Mutations in a nanobody against a uracil-DNA glycosylase-like protein

The target was a uracil-DNA glycosylase-like domain-containing protein from Sphingomonadaceae.

Target sequence: MDDPANPDLLADITGALDWWRDAGVDYHFLDEPREWLTPPEAPVDERGLPERRPARAPAAPAEPEVARIGADALPRDLDAFAPWWLAEPLLDDGNTAGRIAPTGPRGAKLMVLVEEPEAEDSDALLSGPQGRLLDAMLAAFGIQREAIYLASALPRHTPAPDWSALIERGIGQVVAHHIALAAPERLLVFGGNILPLIGHELPQRPAVLRQFNQEERTIPMLASWGLTALMRQPRAKPVLWRAWLEWTAA

Starting nanobody, numbered sequentially: QVQLQESGGGLVQAGGSLRLSCAVSGSLSSIYYIGWYRQAPGKQREFVASISSDGRTKYRDSVKGRFTISRDNAKNTVYLQMNSLKPEDTAVYYCNAFLIIRGRRIRAENYWGQGTQVTVSS

Predicted structure:
Amino acid sequence: MDDPANPDLLADITGALDWWRDAGVDYHFLDEPREWLTPPEAPVDERGLPERRPARAPAAPAEPEVARIGADALPRDLDAFAPWWLAEPLLDDGNTAGRIAPTGPRGAKLMVLVEEPEAEDSDALLSGPQGRLLDAMLAAFGIQREAIYLASALPRHTPAPDWSALIERGIGQVVAHHIALAAPERLLVFGGNILPLIGHELPQRPAVLRQFNQEERTIPMLASWGLTALMRQPRAKPVLWRAWLEWTAA
Amino acid sequence: QVQLQESGGGLVQAGGSLRLSCAVSGSLSSIYYIGWYRQAPGKQREFVASISSDGRTKYRDSVKGRFTISRDNAKNTVYLQMNSLKPEDTAVYYCNAFLIIRGRRIRAENYWGQGTQVTVSS
């Protein structure tokens, strides 16, 4: 009885320690500092991300056949956002099945934004393997999952999405508006395909520091490769960890 | 629970009109919107029109100006007036009630009718 939470806590701590051990976070890792200051010659891009198309569309492409989401259609406050997200037929050509609502408080110290729900998600975002990696990272950051604002750029699991078409549909406006409504102090983005939605270039490194700007608001943003890519490429983890430490040292 | 019964489908010539009806039973206070979806053979079900509990309407672009959704609160019935019908409007039309359930996690529940066939001949 005195230790009902200790087995769960030990599993969480063990997962966090294994994650950082694989990422080379012990002091043996610290004996190679110069490699962190020298970027790779070949681009270390979002190779764990799906197909990429140039975000450039200078030759006014044909409008999408699906309706654009106009600014007047967007919810005015965060309390209205989740019902709208679940219900709005125009987000995904009327397909509301399998949509997952964002969670967390307005004004959270950290908002975490992923590209899409996991295939197994039903009631909550990131209930599968990506969620376990996120929980291990949050434990290392000293943050409980319940304290973050957790959201996705797409409302449901969408294999191989056409990001250029989504930009033309106005999903980027939805994402930017959502971030503004959530009003986080910091934004952590997993998945480079999110950046073009909100007016940034695709990242060329596993972790980059940016600013999210919308009207009067500027929010510090750390953009990372997607969680799936991080699971498959352990050398990206120390880069993300160092970026996090530098980002939060102030 | 919500139950939905569609009626009013049929065969019509291009340029013609039909009015679909959806009788709704159950508590309307839980409903976020009532809408119409359609599914043509070999295609995914797609949104057509909706009317929210406060009376606001939305339409798929391809039907805007031709279709009108309306509600009769006394009869708990939602109508889809379809004018200037085209062969590409041929589909099974489903009435949908979309509910938002608030609890530990906000989630959606969908209720569907059995569907009514609309066939527009060229």

All structures and binding outcomes here were predictions, with no experimental measurements behind them.

Trial 1. R105G, in CDR3, left predicted binding about level with the starting design, which remained the reference, the best design so far. The arginine had rested against target A124, whereas glycine made no lasting contact and the nanobody shifted its pose. That arginine contact apparently contributed little.

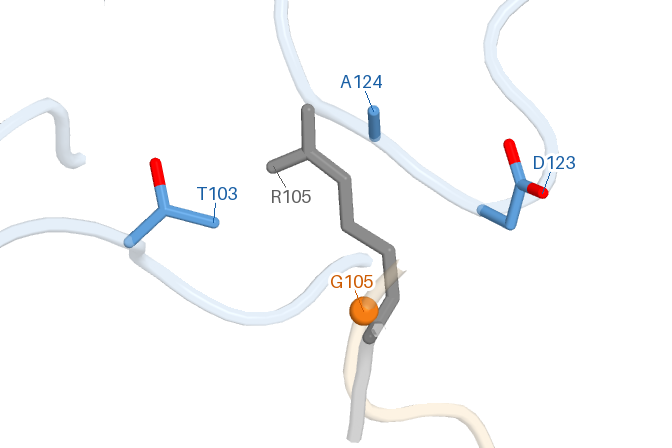
R105G beside target T103, D123 and A124, with the old side chain gray, the new one orange and target residues blue. The close-ups each come from a single predicted structure, whose polar contacts are dashed; the discussion ignores those that don't recur across predictions.

Trial 2. I34L in CDR1 and L99D in CDR3 together came out far behind the reference in the prediction. Neither original residue had touched the target steadily, and the variant could not be placed with confidence, so contacts offered no explanation. Replacing a hydrophobic residue with a charged one may have disturbed the nanobody's own packing.

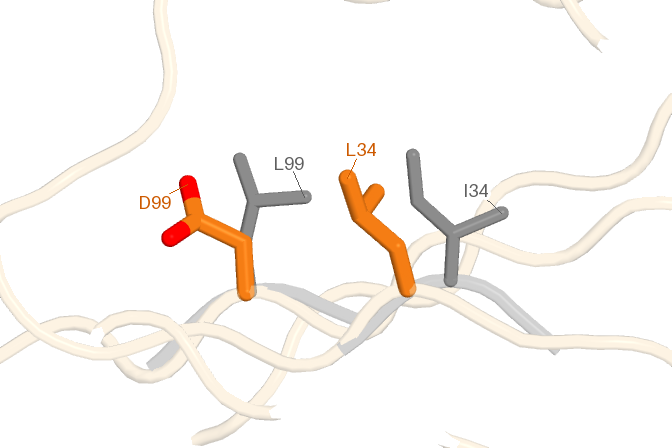
I34L and L99D, with no target residue near enough to be drawn.

Trial 3. Y33G in CDR1, with R102N in CDR3, was predicted to weaken binding greatly. The tyrosine had lain against target A87 and P89, while the arginine only grazed target D79 and P83. No reliable binding mode emerged. Losing the ring or loosening the backbone with glycine could have been responsible, but neither mutation was tested alone.

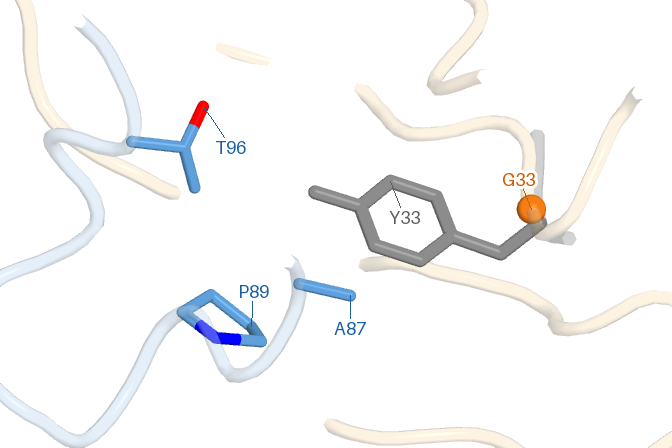
Y33G near target A87, P89 and T96.

Trial 4. F98Y, in CDR3, was far inferior by the score. The phenylalanine had sat against target L86 and A87, both helical, and T96 in a loop. With tyrosine, the model found no convincing pose. Since only a hydroxyl had been added, the site probably had little room for a longer ring with a polar tip.

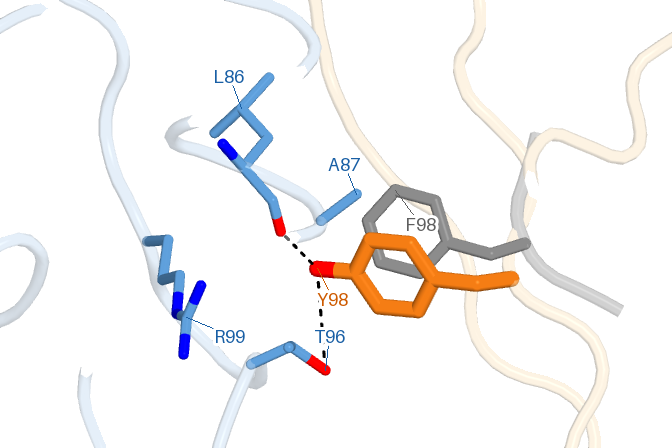
F98Y among target L86, A87, T96 and R99.

Trial 5. F98I, at the same position, was predicted to strengthen binding greatly and became the reference. Isoleucine kept the contacts with target A87 and T96 but gave up L86, and nanobody N110 gained a hydrogen bond to target T96. The smaller, branched side chain may have let CDR3 settle more comfortably while preserving hydrophobic contact.

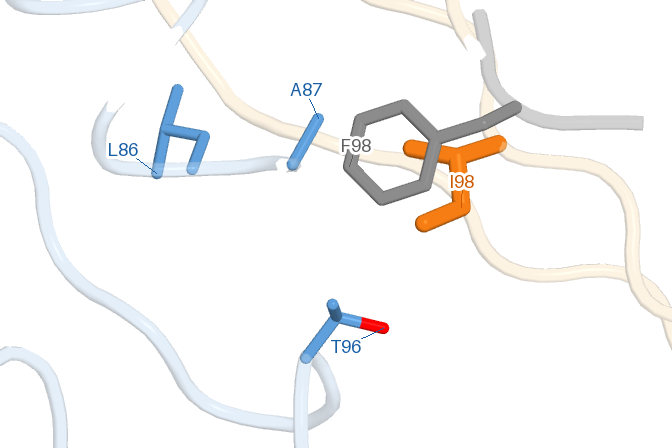
F98I with target L86, A87 and T96.

Trial 6. The CDR3 pair I100V and I106N was expected to reduce affinity sharply. Both isoleucines had covered target P83 and L86, with I106 also reaching target A82. Valine retained only P83, and asparagine only A82. Shortening one side chain and making the other polar withdrew both from target L86, suggesting that covering this nonpolar helical patch mattered.

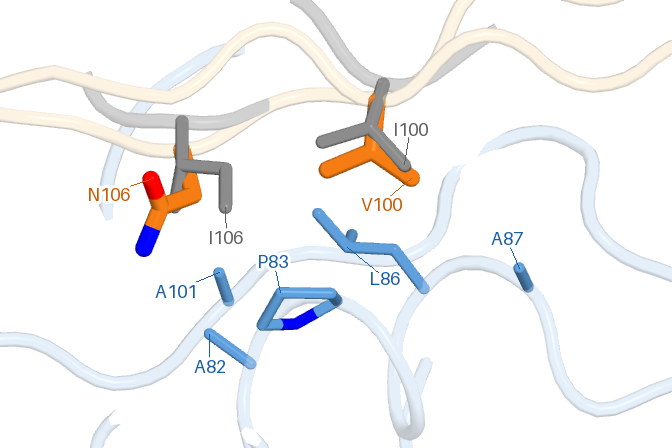
I100V and I106N facing target A82, P83, L86, A87 and A101.

Trial 7. I98F with A108V, both in CDR3, fell far behind in the prediction. Phenylalanine regained target L86, and valine pressed against that leucine where alanine had only brushed it. However, the pose moved and nanobody N110 lost its hydrogen bond to target T96. This looked like trial 5 in reverse, although the valine may have shared the blame.

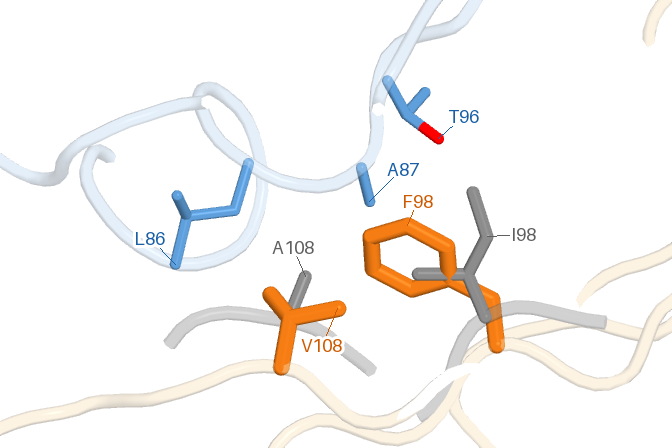
I98F and A108V beside target L86, A87 and T96.

Trial 8. Combining I98S and R105V in CDR3 gave a design inferior by the score. Serine scarcely reached target A87 and T96, which isoleucine had contacted well. Valine leaned on target D123, where arginine had only skimmed D123 and A124. Lost hydrophobic packing at 98 seemed the likelier cause, given that position 105 had earlier tolerated glycine.

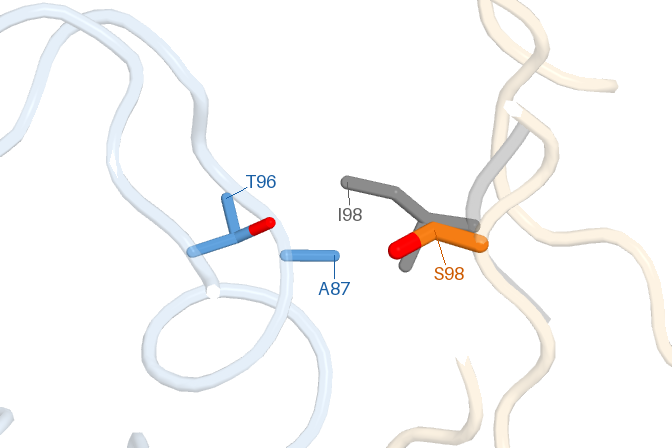
I98S next to target A87 and T96.

Trial 9. K58R in CDR2 and R105Y in CDR3 were together expected to enhance affinity, and both entered the reference. Arginine preserved the lysine's salt bridge with target E88 and its packing against E88 and L90, and added P89. Tyrosine turned a glancing approach to target D123 and A124 into steady packing, although nanobody F47 lost target L90. Either flat side-chain group could have helped by offering a broader surface.

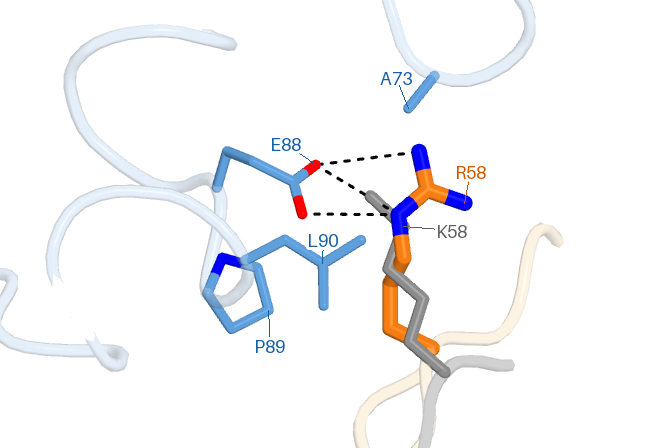
K58R near target A73, E88, P89 and L90.

Trial 10. N110L, in CDR3, made no appreciable difference to the prediction and was not kept. Leucine exchanged the hydrogen bond to target T96 for packing against T96 and A97. The pose shifted, and nanobody R56 gained a hydrogen bond to the backbone of target D72. The gains and the loss may have roughly cancelled.

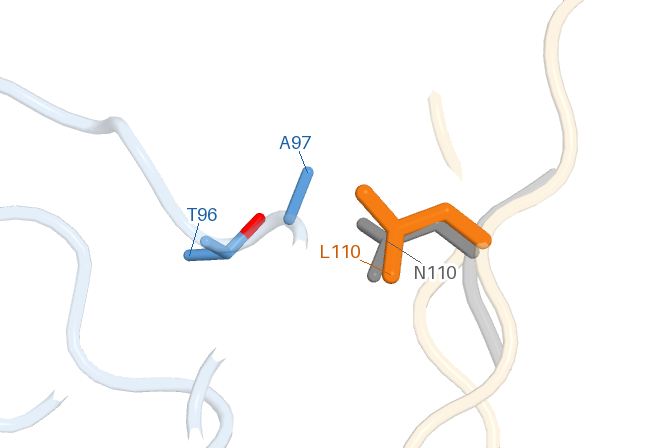
N110L beside target T96 and A97.

Trial 11. Y33E in CDR1 with S52T in CDR2 was superior by the score, and the pair was carried forward. In the outgoing reference, the tyrosine had contacted target A87, E88 and P89 and hydrogen-bonded to E88. Glutamate hardly touched those residues, and neither serine nor threonine at 52 made steady contact. The contacts did not explain the gain, particularly with a new negative charge near target E88.

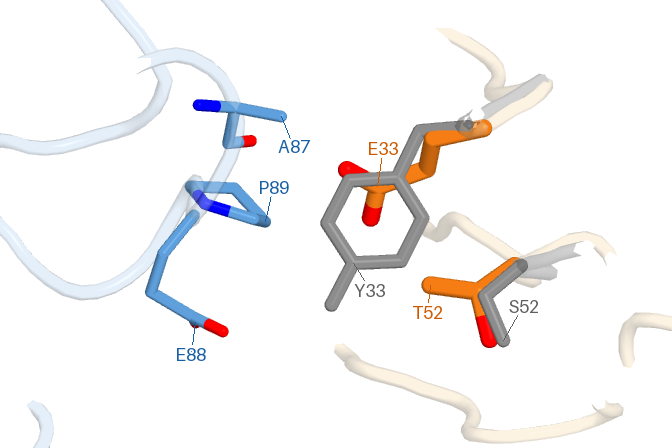
Y33E and S52T with target A87, E88 and P89.

Trial 12. I98Y, in CDR3, was predicted to weaken binding severely. Isoleucine had fitted against target A87 and T96, whereas the tyrosine variant had no dependable placement. Tyrosine had now fared badly here in two backgrounds, supporting the inference that it was too bulky for the site.

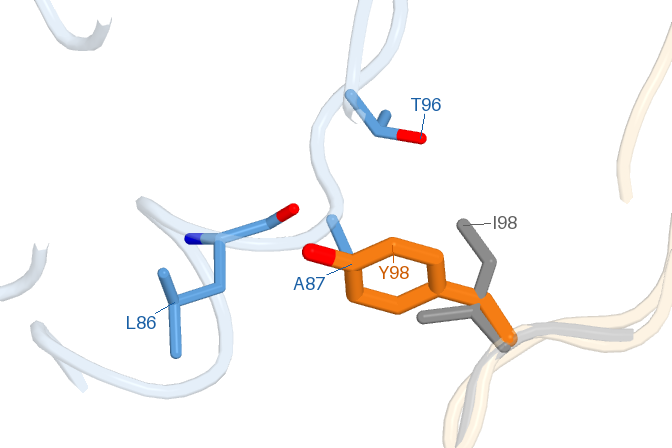
I98Y laid onto the earlier design's pose, near target L86, A87 and T96.

Trial 13. Y32L in CDR1 and R58L in CDR2 left the design far behind in the prediction. Leucine at 32 held target P83 but lost the tyrosine's contact with A87. Leucine at 58 kept target P89 and L90 but lost E88, salt bridge included. Removing that charge pair was a plausible cost, though it could not be separated from the loss of the ring.

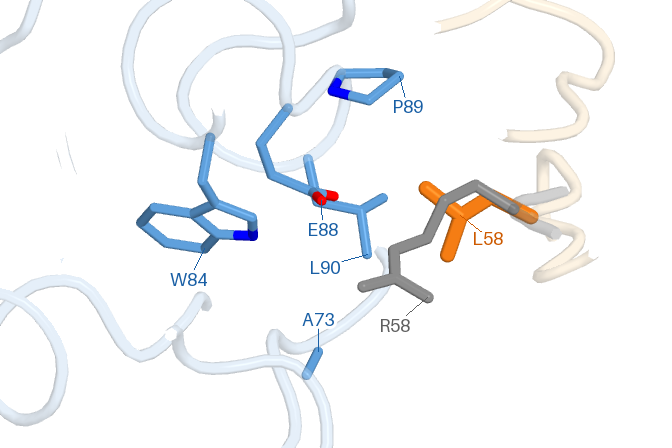
R58L among target A73, W84, E88, P89 and L90.

Trial 14. With N110V in CDR3, expected affinity was essentially unchanged, and the reference stood. Valine could not form the asparagine's hydrogen bond to target T96 and only grazed that residue, while nanobody I106 lost target L86. As in trial 10, the hydrogen bond appeared dispensable, making it a doubtful sole explanation for the gain in trial 5.

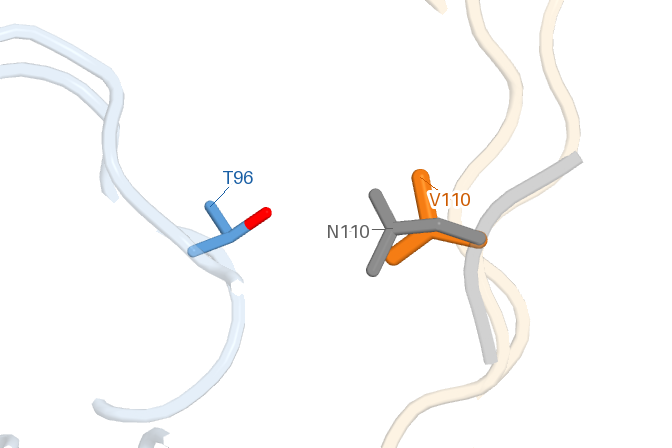
N110V next to target T96.

Trial 15. Y105K and I106A, adjacent in CDR3, were expected to reduce affinity. Lysine retained target A124 but lost the tyrosine's packing against D123. Isoleucine had covered target A82, P83 and L86, whereas alanine merely brushed A82, L86 and A101. Nanobody R102 picked up target P83, apparently too little to offset the thinner packing at the mutated positions.

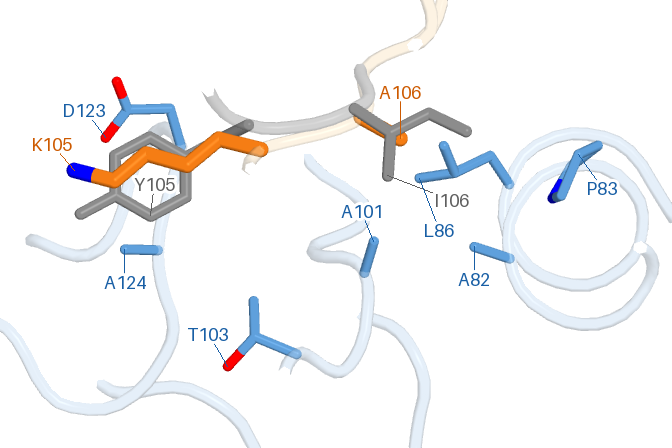
Y105K and I106A with target A82, P83, L86, A101, T103, D123 and A124.

Trial 16. R58K in CDR2, paired with N110G in CDR3, proved far inferior by the score. Arginine had spanned target E88, P89 and L90, and asparagine had hydrogen-bonded to target T96. The new pose was too uncertain for its contacts to be read. Lysine had supported the E88 salt bridge before, and position 110 had tolerated leucine and valine, so added flexibility from glycine was a reasonable but unproven suspect.

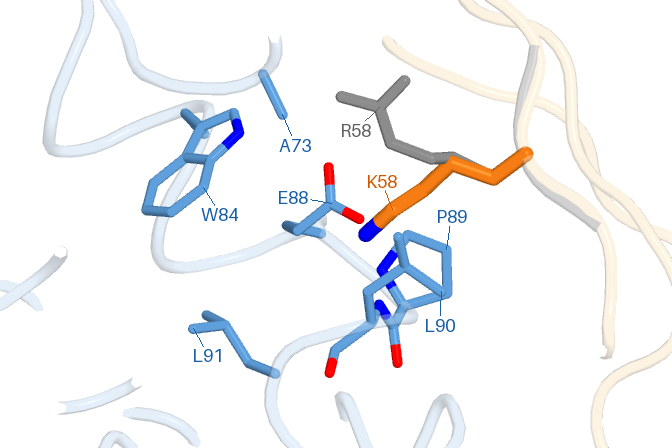
R58K laid onto the earlier design's pose, near target A73, W84, E88, P89, L90 and L91.

Trial 17. E33Y in CDR1 with R56Q in CDR2 was predicted to weaken binding. Tyrosine restored packing against target A87 and P89, which glutamate had hardly reached, while glutamine lost the arginine's faint contact with target W84. The result agreed with trial 11 in pointing toward glutamate at 33, but both trials carried a second mutation, and the contacts again gave no clear reason.

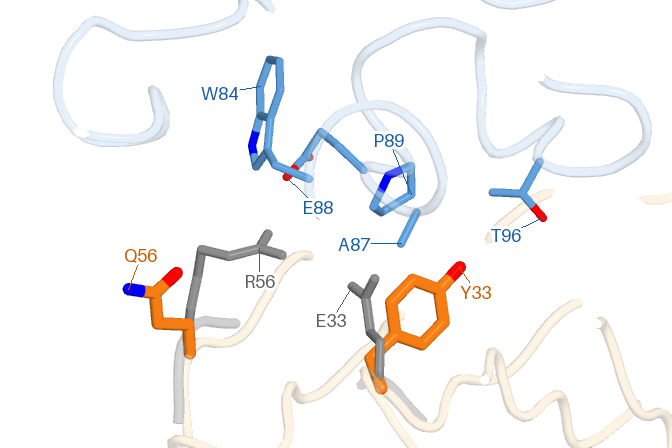
E33Y and R56Q near target W84, A87, E88, P89 and T96.

The best design overall was the reference established in trial 11. It carried Y33E, S52T, K58R, F98I and R105Y, had a confidently modelled interface, and came out far ahead of the starting nanobody in the prediction.

Final sequence: QVQLQESGGGLVQAGGSLRLSCAVSGSLSSIYEIGWYRQAPGKQREFVASITSDGRTRYRDSVKGRFTISRDNAKNTVYLQMNSLKPEDTAVYYCNAILIIRGRYIRAENYWGQGTQVTVSS

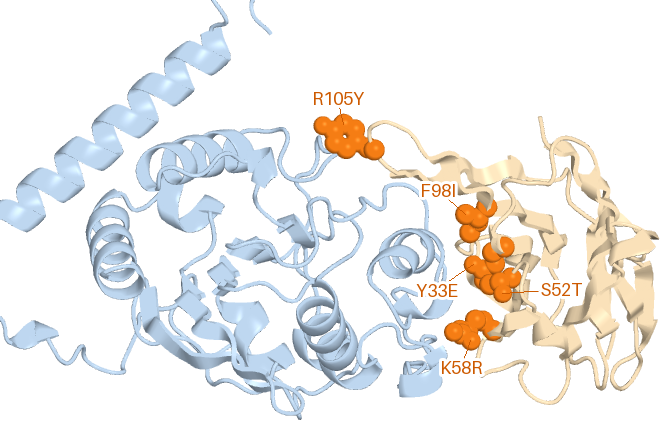
The whole final complex, with the target pale blue, the nanobody pale orange and side chains that differ from the start as orange spheres.

Against this target, the predictions favored well-fitted hydrophobic cover for its helical patch of A82, P83, L86 and A87, supplied by nanobody Y32, I98, I100, I106 and A108. The clearest preference was at nanobody position 98, where a medium-sized aliphatic side chain, isoleucine, far outperformed both aromatic rings tried. Paired mutations also supported arginine at 58, for a salt bridge with target E88 and packing along P89 and L90, and tyrosine at 105, against target D123 and A124. The nanobody framework completed the interface, though it was never varied: Y37 hydrogen-bonded to the backbone of target G94, F47 met target P89, R60 formed a salt bridge with target E65, and D61 lay against target A67.

Elsewhere in the nanobody, position 110 accepted asparagine, leucine or valine, and E33 with T52 was favored for reasons the contacts did not reveal. The predictions argued most directly for avoiding phenylalanine or tyrosine at 98. With less certainty, because the mutations came in pairs, they also disfavored smaller or polar replacements for the isoleucines at 98, 100 and 106, leucine at 32 and 58, aspartate at 99, and glycine at 33 or 110.